The target is hydrogenase 2 maturation protease from Archaea, or possibly one domain of it.

Target sequence: MGNRKSILIVGIGNEYRRDDGIGVAVARHLRSIMGENDAVDIVEVTDASNIIDMMMEMDYKKMIVIDALYSHTIGEVYRFRKEVLLNMDQHLPHPSSTHAMDIVEAIRLAETLGIAEDMEVVMLCVGCKDFGLGKGLSRELEESMESIVEEVIKEMNVMGDNRCMNLHS

Starting minibinder: LLEEYKELLARHQREKKKTAQVYDRIAKEGGKKAPEQLEKLKVVYAEYEDLIADAKAKVAEEEAKL

The two are predicted to dock like this:
């Protein structure tokens, strides 16, 4: 069996911490509207600890990570590509994103091991405000779900130098 | 600020643990690259030990301000 899947979508978060569940919620929504897909795997995780294992097991061309980020602009999607992520200083606290540095460390470890060198990595961080105890997204975030999902779908259709767009005939 | 450094410390501790798990996995499974990968993982593990020590010092500094 060859490598049939080219895109990995990872929803990260704790659904029992209010808006910190947004990554998981978006991943579930995408799975429900896409169904079985030959090009895309969608996974839900509570933290980034399994990312390096997924990178070791599979030959994905692109990994899209969906995470929460503290922001007063609720529902806005902030995009961080591998190059920006690798420039983050691991010696400093990063309170704005809940898992960004864990993802950075997974990427660095993969490079150290000589795996996934050509893989695109993009974090799509959703602006959130409520990280209290409890299940369920804030109303404002739920109202933004469709626009958030559209941003993820848009990112799935972008491949490096826009070859997918230019292959249209 | 104290809570931010506590979270930094916890992150470094998680990453050290994960590095050890990957080391154990590669040591068990082997492969052509395993000797080189295992040596690199030892270096990463030691770097996290240093980061943990630094983060603990930062936490202690912030606690002393209380």
């Amino acid at each position: 069996m060859g490598n049939r899947k080219s895109i990995l979508i990872v929803g990260i978060g704790n659904e029992y911490r209010r808006d910190d569940g947004i990554g998981v919620a978006v991943a579930r929504h995408l799975r429900s509207i896409m169904g079985e897909n030959d090009a895309v795997d969608i996974v839900e995780v509570t933290d980034a600890s399994n990312i390096i294992d997924m990178m070791m097991e599979m030959d994905y061309k692109k990994m899209i990570v969906i995470d929460a980020l503290y922001s007063h602009t609720i529902g806005e999607v902030y995009r961080f590509r591998k190059e920006v992520l690798l420039n983050m200083d691991q010696h400093l606290p990063h309170p704005s994103s809940t898992h960004a540095m864990d993802i950075v460390e997974a990427i660095r470890l993969a490079e150290t091991l000589g795996i996934a060198e050509d893989m695109e990595v993009v974090m799509l961080c959703v602006g959130c405000k409520d990280f209290g105890l409890g299940k369920g997204l804030s109303r404002e975030l739920e109202e933004s779900m469709e626009s958030i999902v559209e941003e993820v779908i848009k990112e799935m259709n972008v491949m490096g130098d826009n070859r997918c767009m230019n292959l249209h005939s | 600020l104290l809570e931010e450094y506590k979270e930094l410390l916890a992150r470094h501790q998680r990453e050290k643990k994960k590095t050890a798990q990957v080391y154990d996995r590669i040591a068990k499974e082997g492969g052509k690259k395993a000797p080189e990968q295992l040596e690199k993982l030892k270096v990463v593990y030691a770097e996290y030990e240093d980061l943990i020590a630094d983060a603990k010092a930062k936490v202690a500094e912030e606690e002393a301000k209380l």

Every structure and effect on binding here is a computed prediction, presumably a reasonable guess, and none is measured.

True or false: with Q37→F and L51→H, both in helix 2, the binder is no longer predicted to bind as well as the starting design.

Result: True, by a wide margin. Binder Q37 originally hydrogen-bonds to the backbone of target L113, which phenylalanine's side chain cannot do, and L51 rests against target H91. The variant cannot be placed reliably, so the cause is uncertain. The starting design remains the parent, the best so far, on which the next step builds.

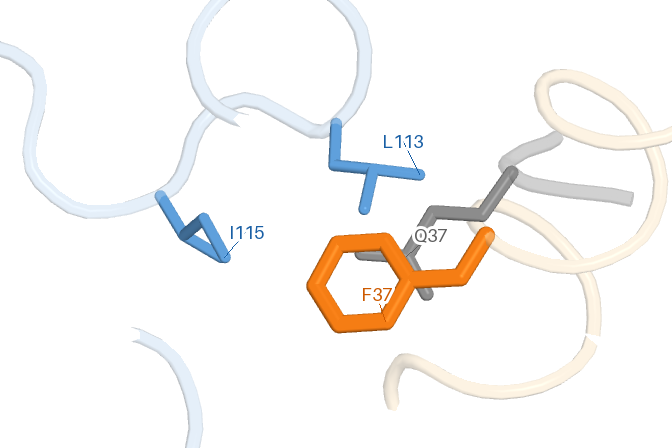
Q37→F near target L113 and I115, with the old side chain gray, the new one orange and target residues blue. Here and below, any dashes link polar atoms that lie close in one sampled model; only those that persist from model to model count as bonds in the text.

Is the variant with K18→H in helix 1 and Q37→K a predicted improvement over the parent?

Result: Yes, an improvement. Binder position 18 trades a salt bridge with target D53 for a hydrogen bond to target E105. K37 still touches target L113 but loses the backbone hydrogen bond. These mixed changes do not clearly explain the gain. Both replacements are carried forward.

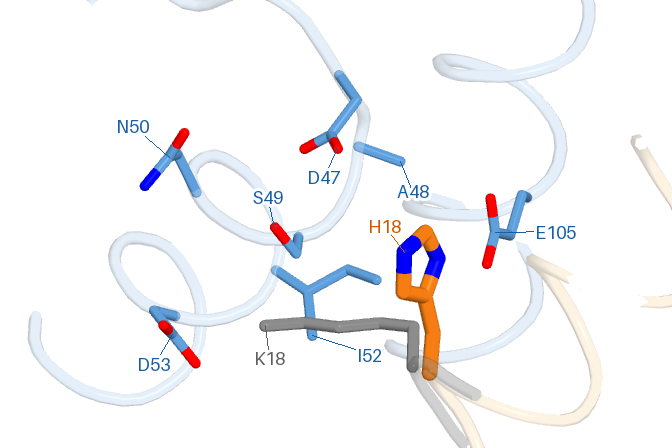
K18→H among target S49, I52, D53 and E105.

Is the target expected to be bound less tightly after R11→T and L41→F?

Result: Yes, much less tightly. In the parent, R11 hydrogen-bonds to the backbone of target Q90 and lies against target M101, while L41 meets target L113. Threonine may be too short or phenylalanine too bulky, but no dependable arrangement emerges to tell us. The parent stays.

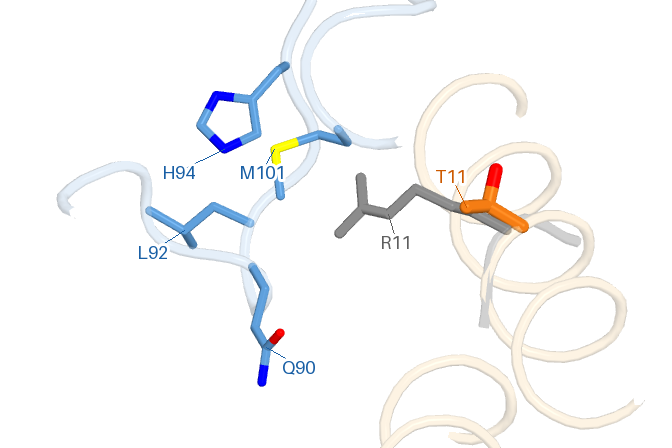
R11→T, laid onto the parent's pose, near target Q90 and M101.

Do H18→Y and L51→K make this a better binder in the prediction?

Result: No, a far worse one. The parent's H18 touches target S49 and hydrogen-bonds to target E105, and its L51 leans on target H91. The variant's position is too uncertain to reveal new contacts, and neither replacement is kept.

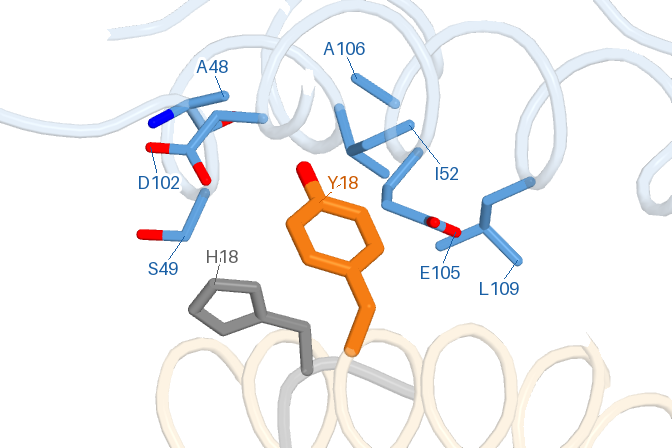
H18→Y near target S49, I52 and E105.

True or false: with E15→W and K37→Q, predicted binding falls below the parent's.

Result: False; it is predicted to bind better now. Binder E15 holds a negative charge beside the target's acidic E105. Tryptophan removes that charge, lies against target D102, E105 and A106, and hydrogen-bonds to D102. Replacing repulsion with a broad ring plausibly helps, but binder Q37 also regains its bond to the backbone of target L113, so the credit cannot be divided. Both pass into the new parent.

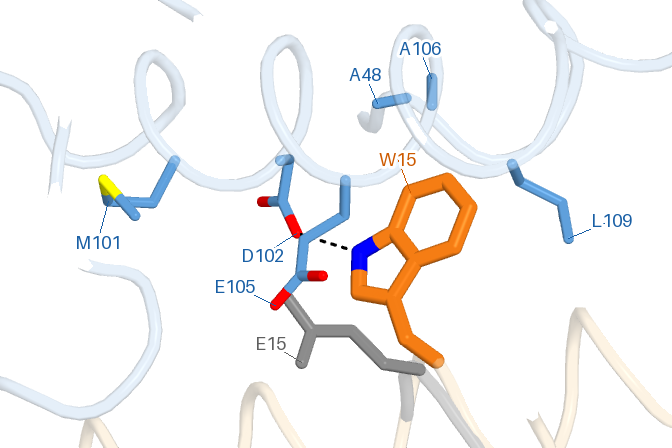
E15→W beside target D102, E105 and A106.

Is the E4→Q, W15→M variant an improvement in modelled binding?

Result: No, it is a large setback. Binder position 4 loses its contact with target P93. M15 keeps target E105 but gives up D102 and A106, suggesting that a slender chain cannot stand in for tryptophan, though Q4 may also contribute. Both are dropped.

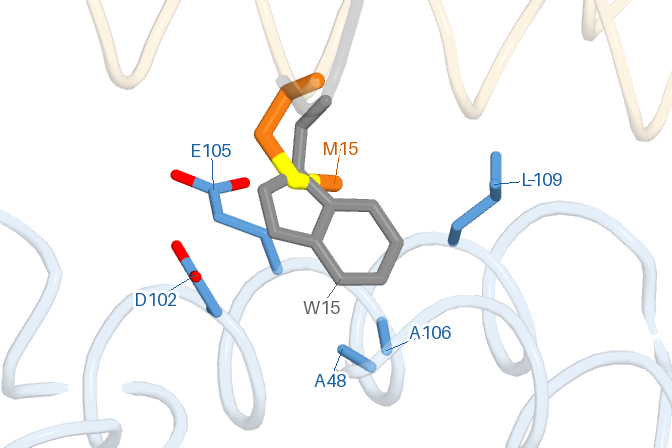
W15→M beside target D102, E105 and A106.

Will the modelled hold on the target be looser after I26→N and V44→A?

Result: Yes, far looser. Binder I26 nestles against the target's hydrophobic M56 and L113, whereas polar asparagine only grazes M56. Binder position 44 makes marginal contact before and after. Lost nonpolar contact at 26 is the likelier cause, and the parent stands.

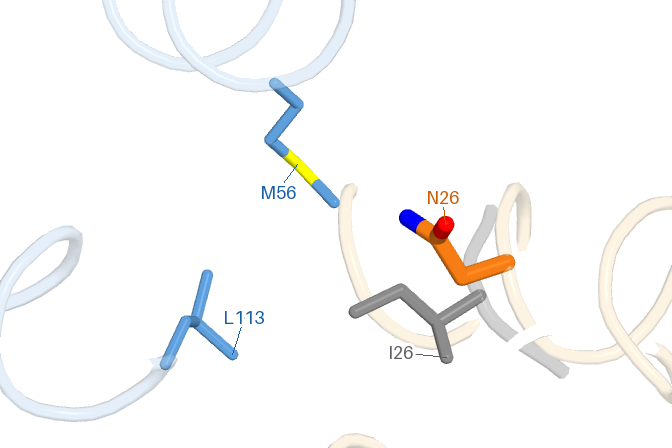
I26→N next to target M56 and L113.

Do Y5→H and L8→Q, early in helix 1, improve predicted binding?

Result: No, it is about the same. Binder position 5 lets go of target P93, and position 8 exchanges contact with target H91 and L92 for a light brush against Q90 and H91. These contacts with the target's loop appear dispensable. The parent is unchanged.

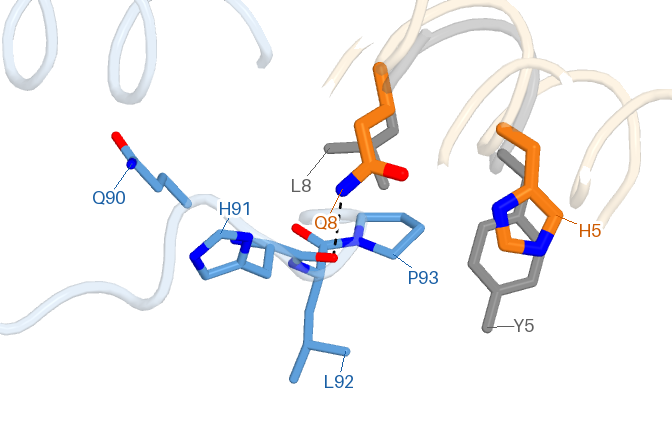
Y5→H and L8→Q along target Q90, H91, L92 and P93.

True or false: with I26→E and Y48→Q, the binder is expected to bind less well than the parent.

Result: True, much less well. E26 only skims target M56 and loses L113, again suggesting that this patch suits a nonpolar side chain. In helix 2, glutamine also gives up the hydrogen bond that binder Y48 makes to target E105. Either loss could matter, and neither replacement survives.

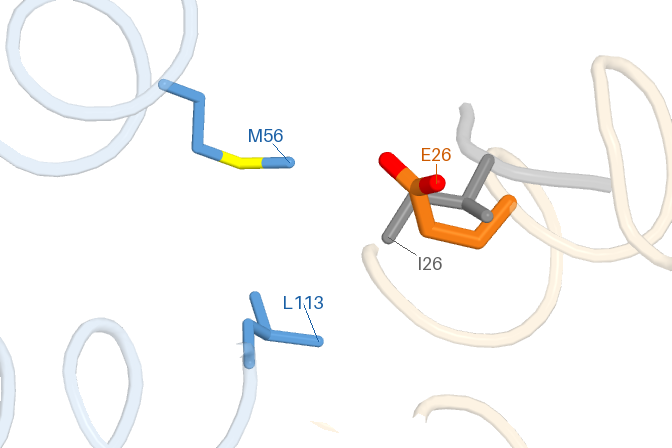
I26→E next to target M56 and L113.

Is the variant carrying R25→Y and Q37→V predicted to improve on the parent?

Result: No, it falls far behind. Binder R25 forms salt bridges with target D53 and E57, while tyrosine retains only the contact with target M56. V37 touches target L113 but has no side-chain donor for its backbone. The missing polar interactions probably matter, and the parent is retained.

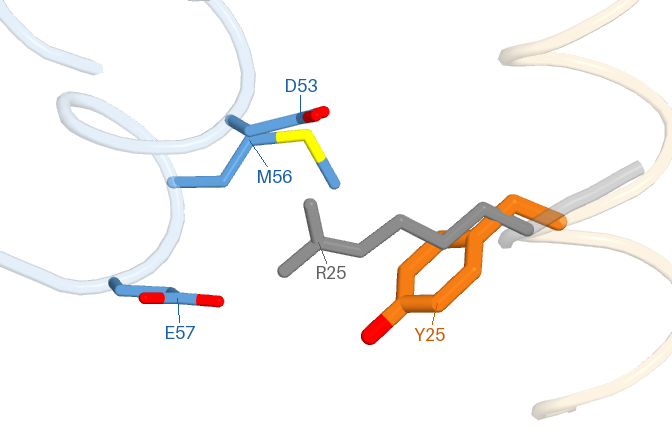
R25→Y facing target D53, M56 and E57.

Should we expect the target to be bound less tightly after H18→K and E47→D?

Result: No, the prediction is tighter binding. The parent's H18 now contacts only target S49. Lysine keeps that contact, reaches target I52, hydrogen-bonds to N50 and forms a salt bridge with D53. Binder position 47 makes no lasting contact either way, so lysine is the likelier contributor, although this step does not isolate it. Both are carried forward.

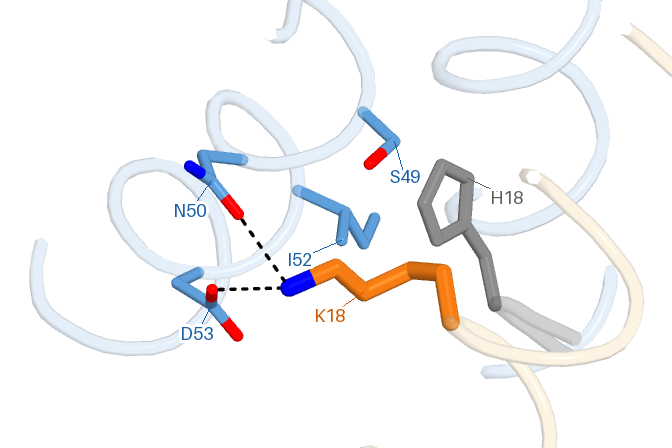
H18→K among target S49, N50, I52 and D53.

Do R14→F and V22→N make for a better predicted binder?

Result: No, a much worse one. Binder position 14 gives up its salt bridge with target D102 and meets target S49 instead. Where V22 sits against target M56, asparagine makes only glancing contact with that hydrophobic patch. Both look like poorer chemical matches, and both are discarded.

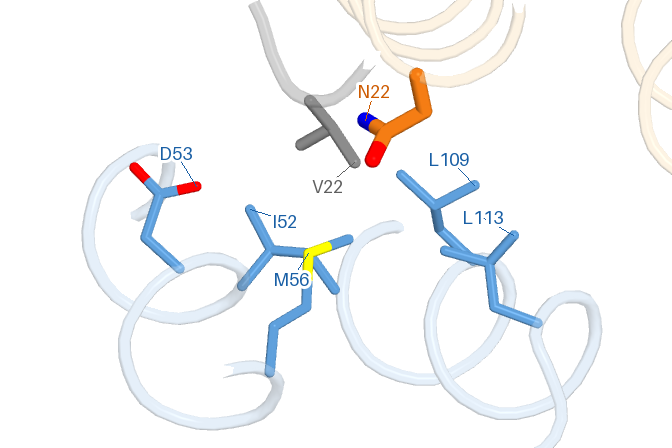
V22→N near target M56, L109 and L113.

True or false: with E4→M and L8→Y, computed binding no longer matches the parent's.

Result: False; it is predicted to bind about as well. M4 touches target P93 as glutamate does, and Y8 loses only a faint contact with target Q90. Binder R11 also loses its hydrogen bond to that residue without evident cost. This end of helix 1 again seems tolerant, and the parent stays.

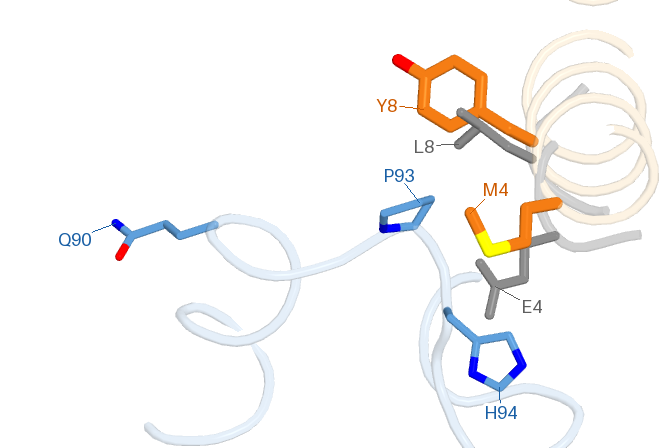
E4→M and L8→Y near target Q90, P93 and H94.

Is the R11→D, V22→A variant an advance in predicted binding?

Result: No, it is a long way backward. Binder R11 forms a salt bridge with target E105 and contacts Q90 and M101, whereas aspartate puts a negative charge near target D102. The small A22 no longer reaches target M56. Repulsion and lost hydrophobic contact may both contribute, and neither replacement is kept.

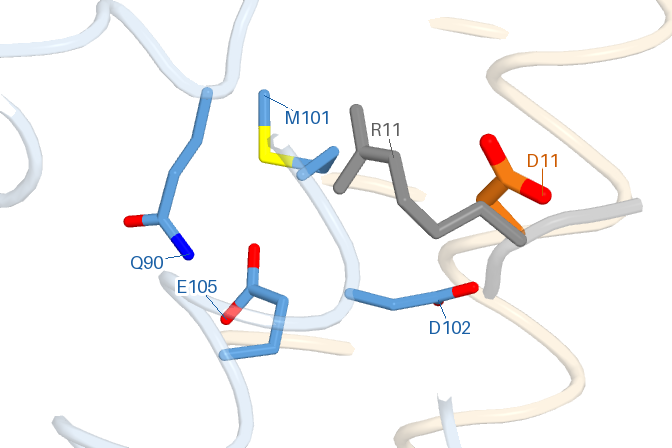
R11→D near target Q90, M101, D102 and E105.

Will the target be held less tightly, as modelled, after K18→L and Y48→E?

Result: Yes, far less tightly. L18 still meets target S49 but cannot make lysine's polar bonds to N50 and D53. E48 replaces a hydrogen bond to target E105 with a like charge beside it. Both seem ill suited to this acidic surface, and the parent remains.

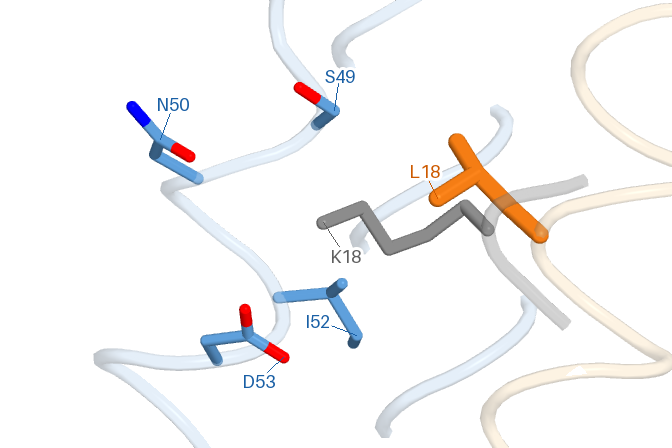
K18→L among target S49, N50, I52 and D53.

Do E7→M and D54→E make the binder better in the prediction?

Result: No, it is hardly different. Neither original residue engages the target consistently. M7 just brushes target T98, and binder E54 stays out of contact. A new salt bridge between binder R14 and target D47 brings no clear benefit, and the parent is kept.

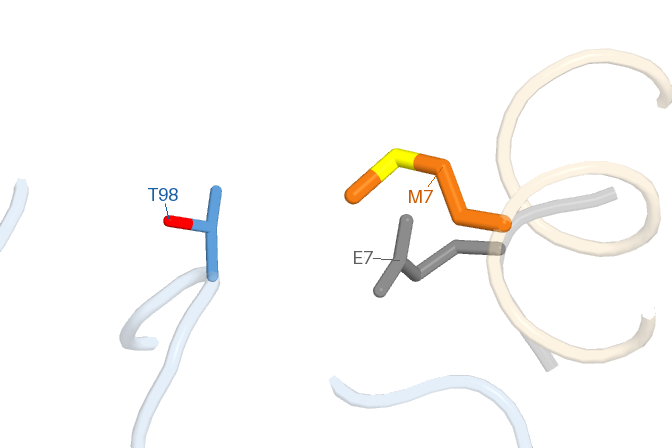
E7→M near target T98.

True or false: with K18→V and V22→N, the binder is predicted to bind less well than the parent.

Result: True, and the drop is large. V18 loses lysine's bonds to target N50 and D53 and only grazes the surface. N22 still contacts target M56, but binder I26 no longer does, and binder R25 loses its salt bridges. The disruption seems to extend along helix 1, though neither replacement is tested alone. Both are dropped.

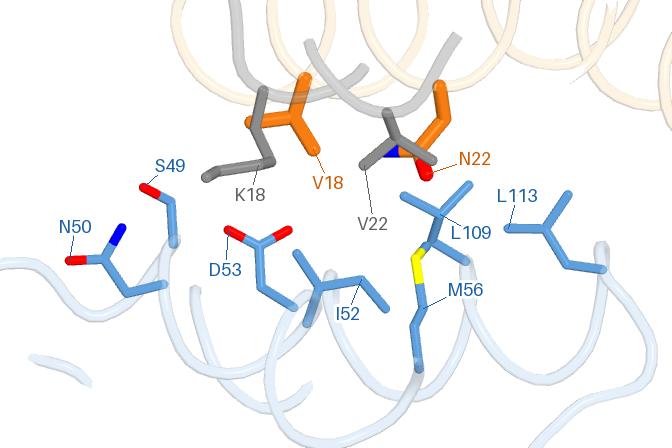
K18→V and V22→N near target N50, I52, D53 and M56.

The best design overall is the parent produced by H18→K and E47→D: LLEEYKELLARHQRWKKKTAQVYDRIAKEGGKKAPEQLEKLKVVYADYEDLIADAKAKVAEEEAKL

It is predicted to bind far better than the starting design, with a confidently modelled interface. Binder positions 18 and 37 have returned to their original residues, leaving only E15→W and E47→D. Since D47 makes no lasting contact, the tryptophan is the most plausible source of the gain.

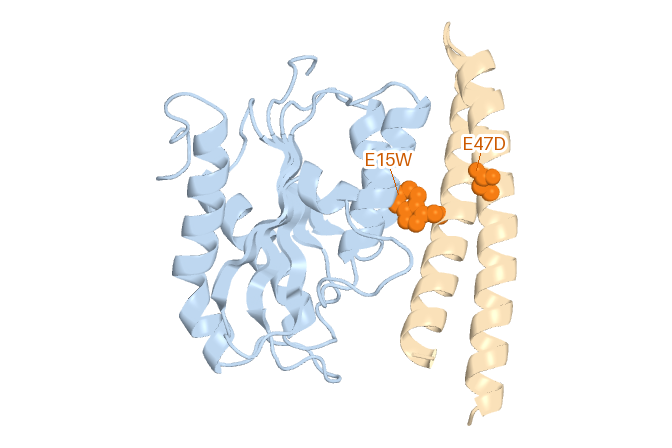
The final complex, with the target pale blue, the binder pale orange and the E15→W and E47→D side chains as orange spheres.

What, then, does this target want from a binder? The predictions favor a large aromatic residue at binder position 15, where tryptophan spans target S49, I52, D102, E105, A106 and L109. Around it they favor long, positive side chains on helix 1, pairing binder R11 with target E105, R14 with D102, K18 with D53, and R25 with D53 and E57. Histidine at 18 also appears in improved designs.

Nonpolar binder residues V22, I26 and L41 suit the patch formed by target M56 and L113. Helix 2 adds hydrogen bonds, from Q37 to the backbone of target L113 and from Y48 to target E105. Binder positions 5, 7, 8 and 54 appear tolerant.

Because the replacements come in pairs, each preference is an inference. Together, the predictions argue against placing acidic residues near target D102 and E105, removing the binder's interfacial positive charges, shrinking W15, or putting small or polar residues against target M56.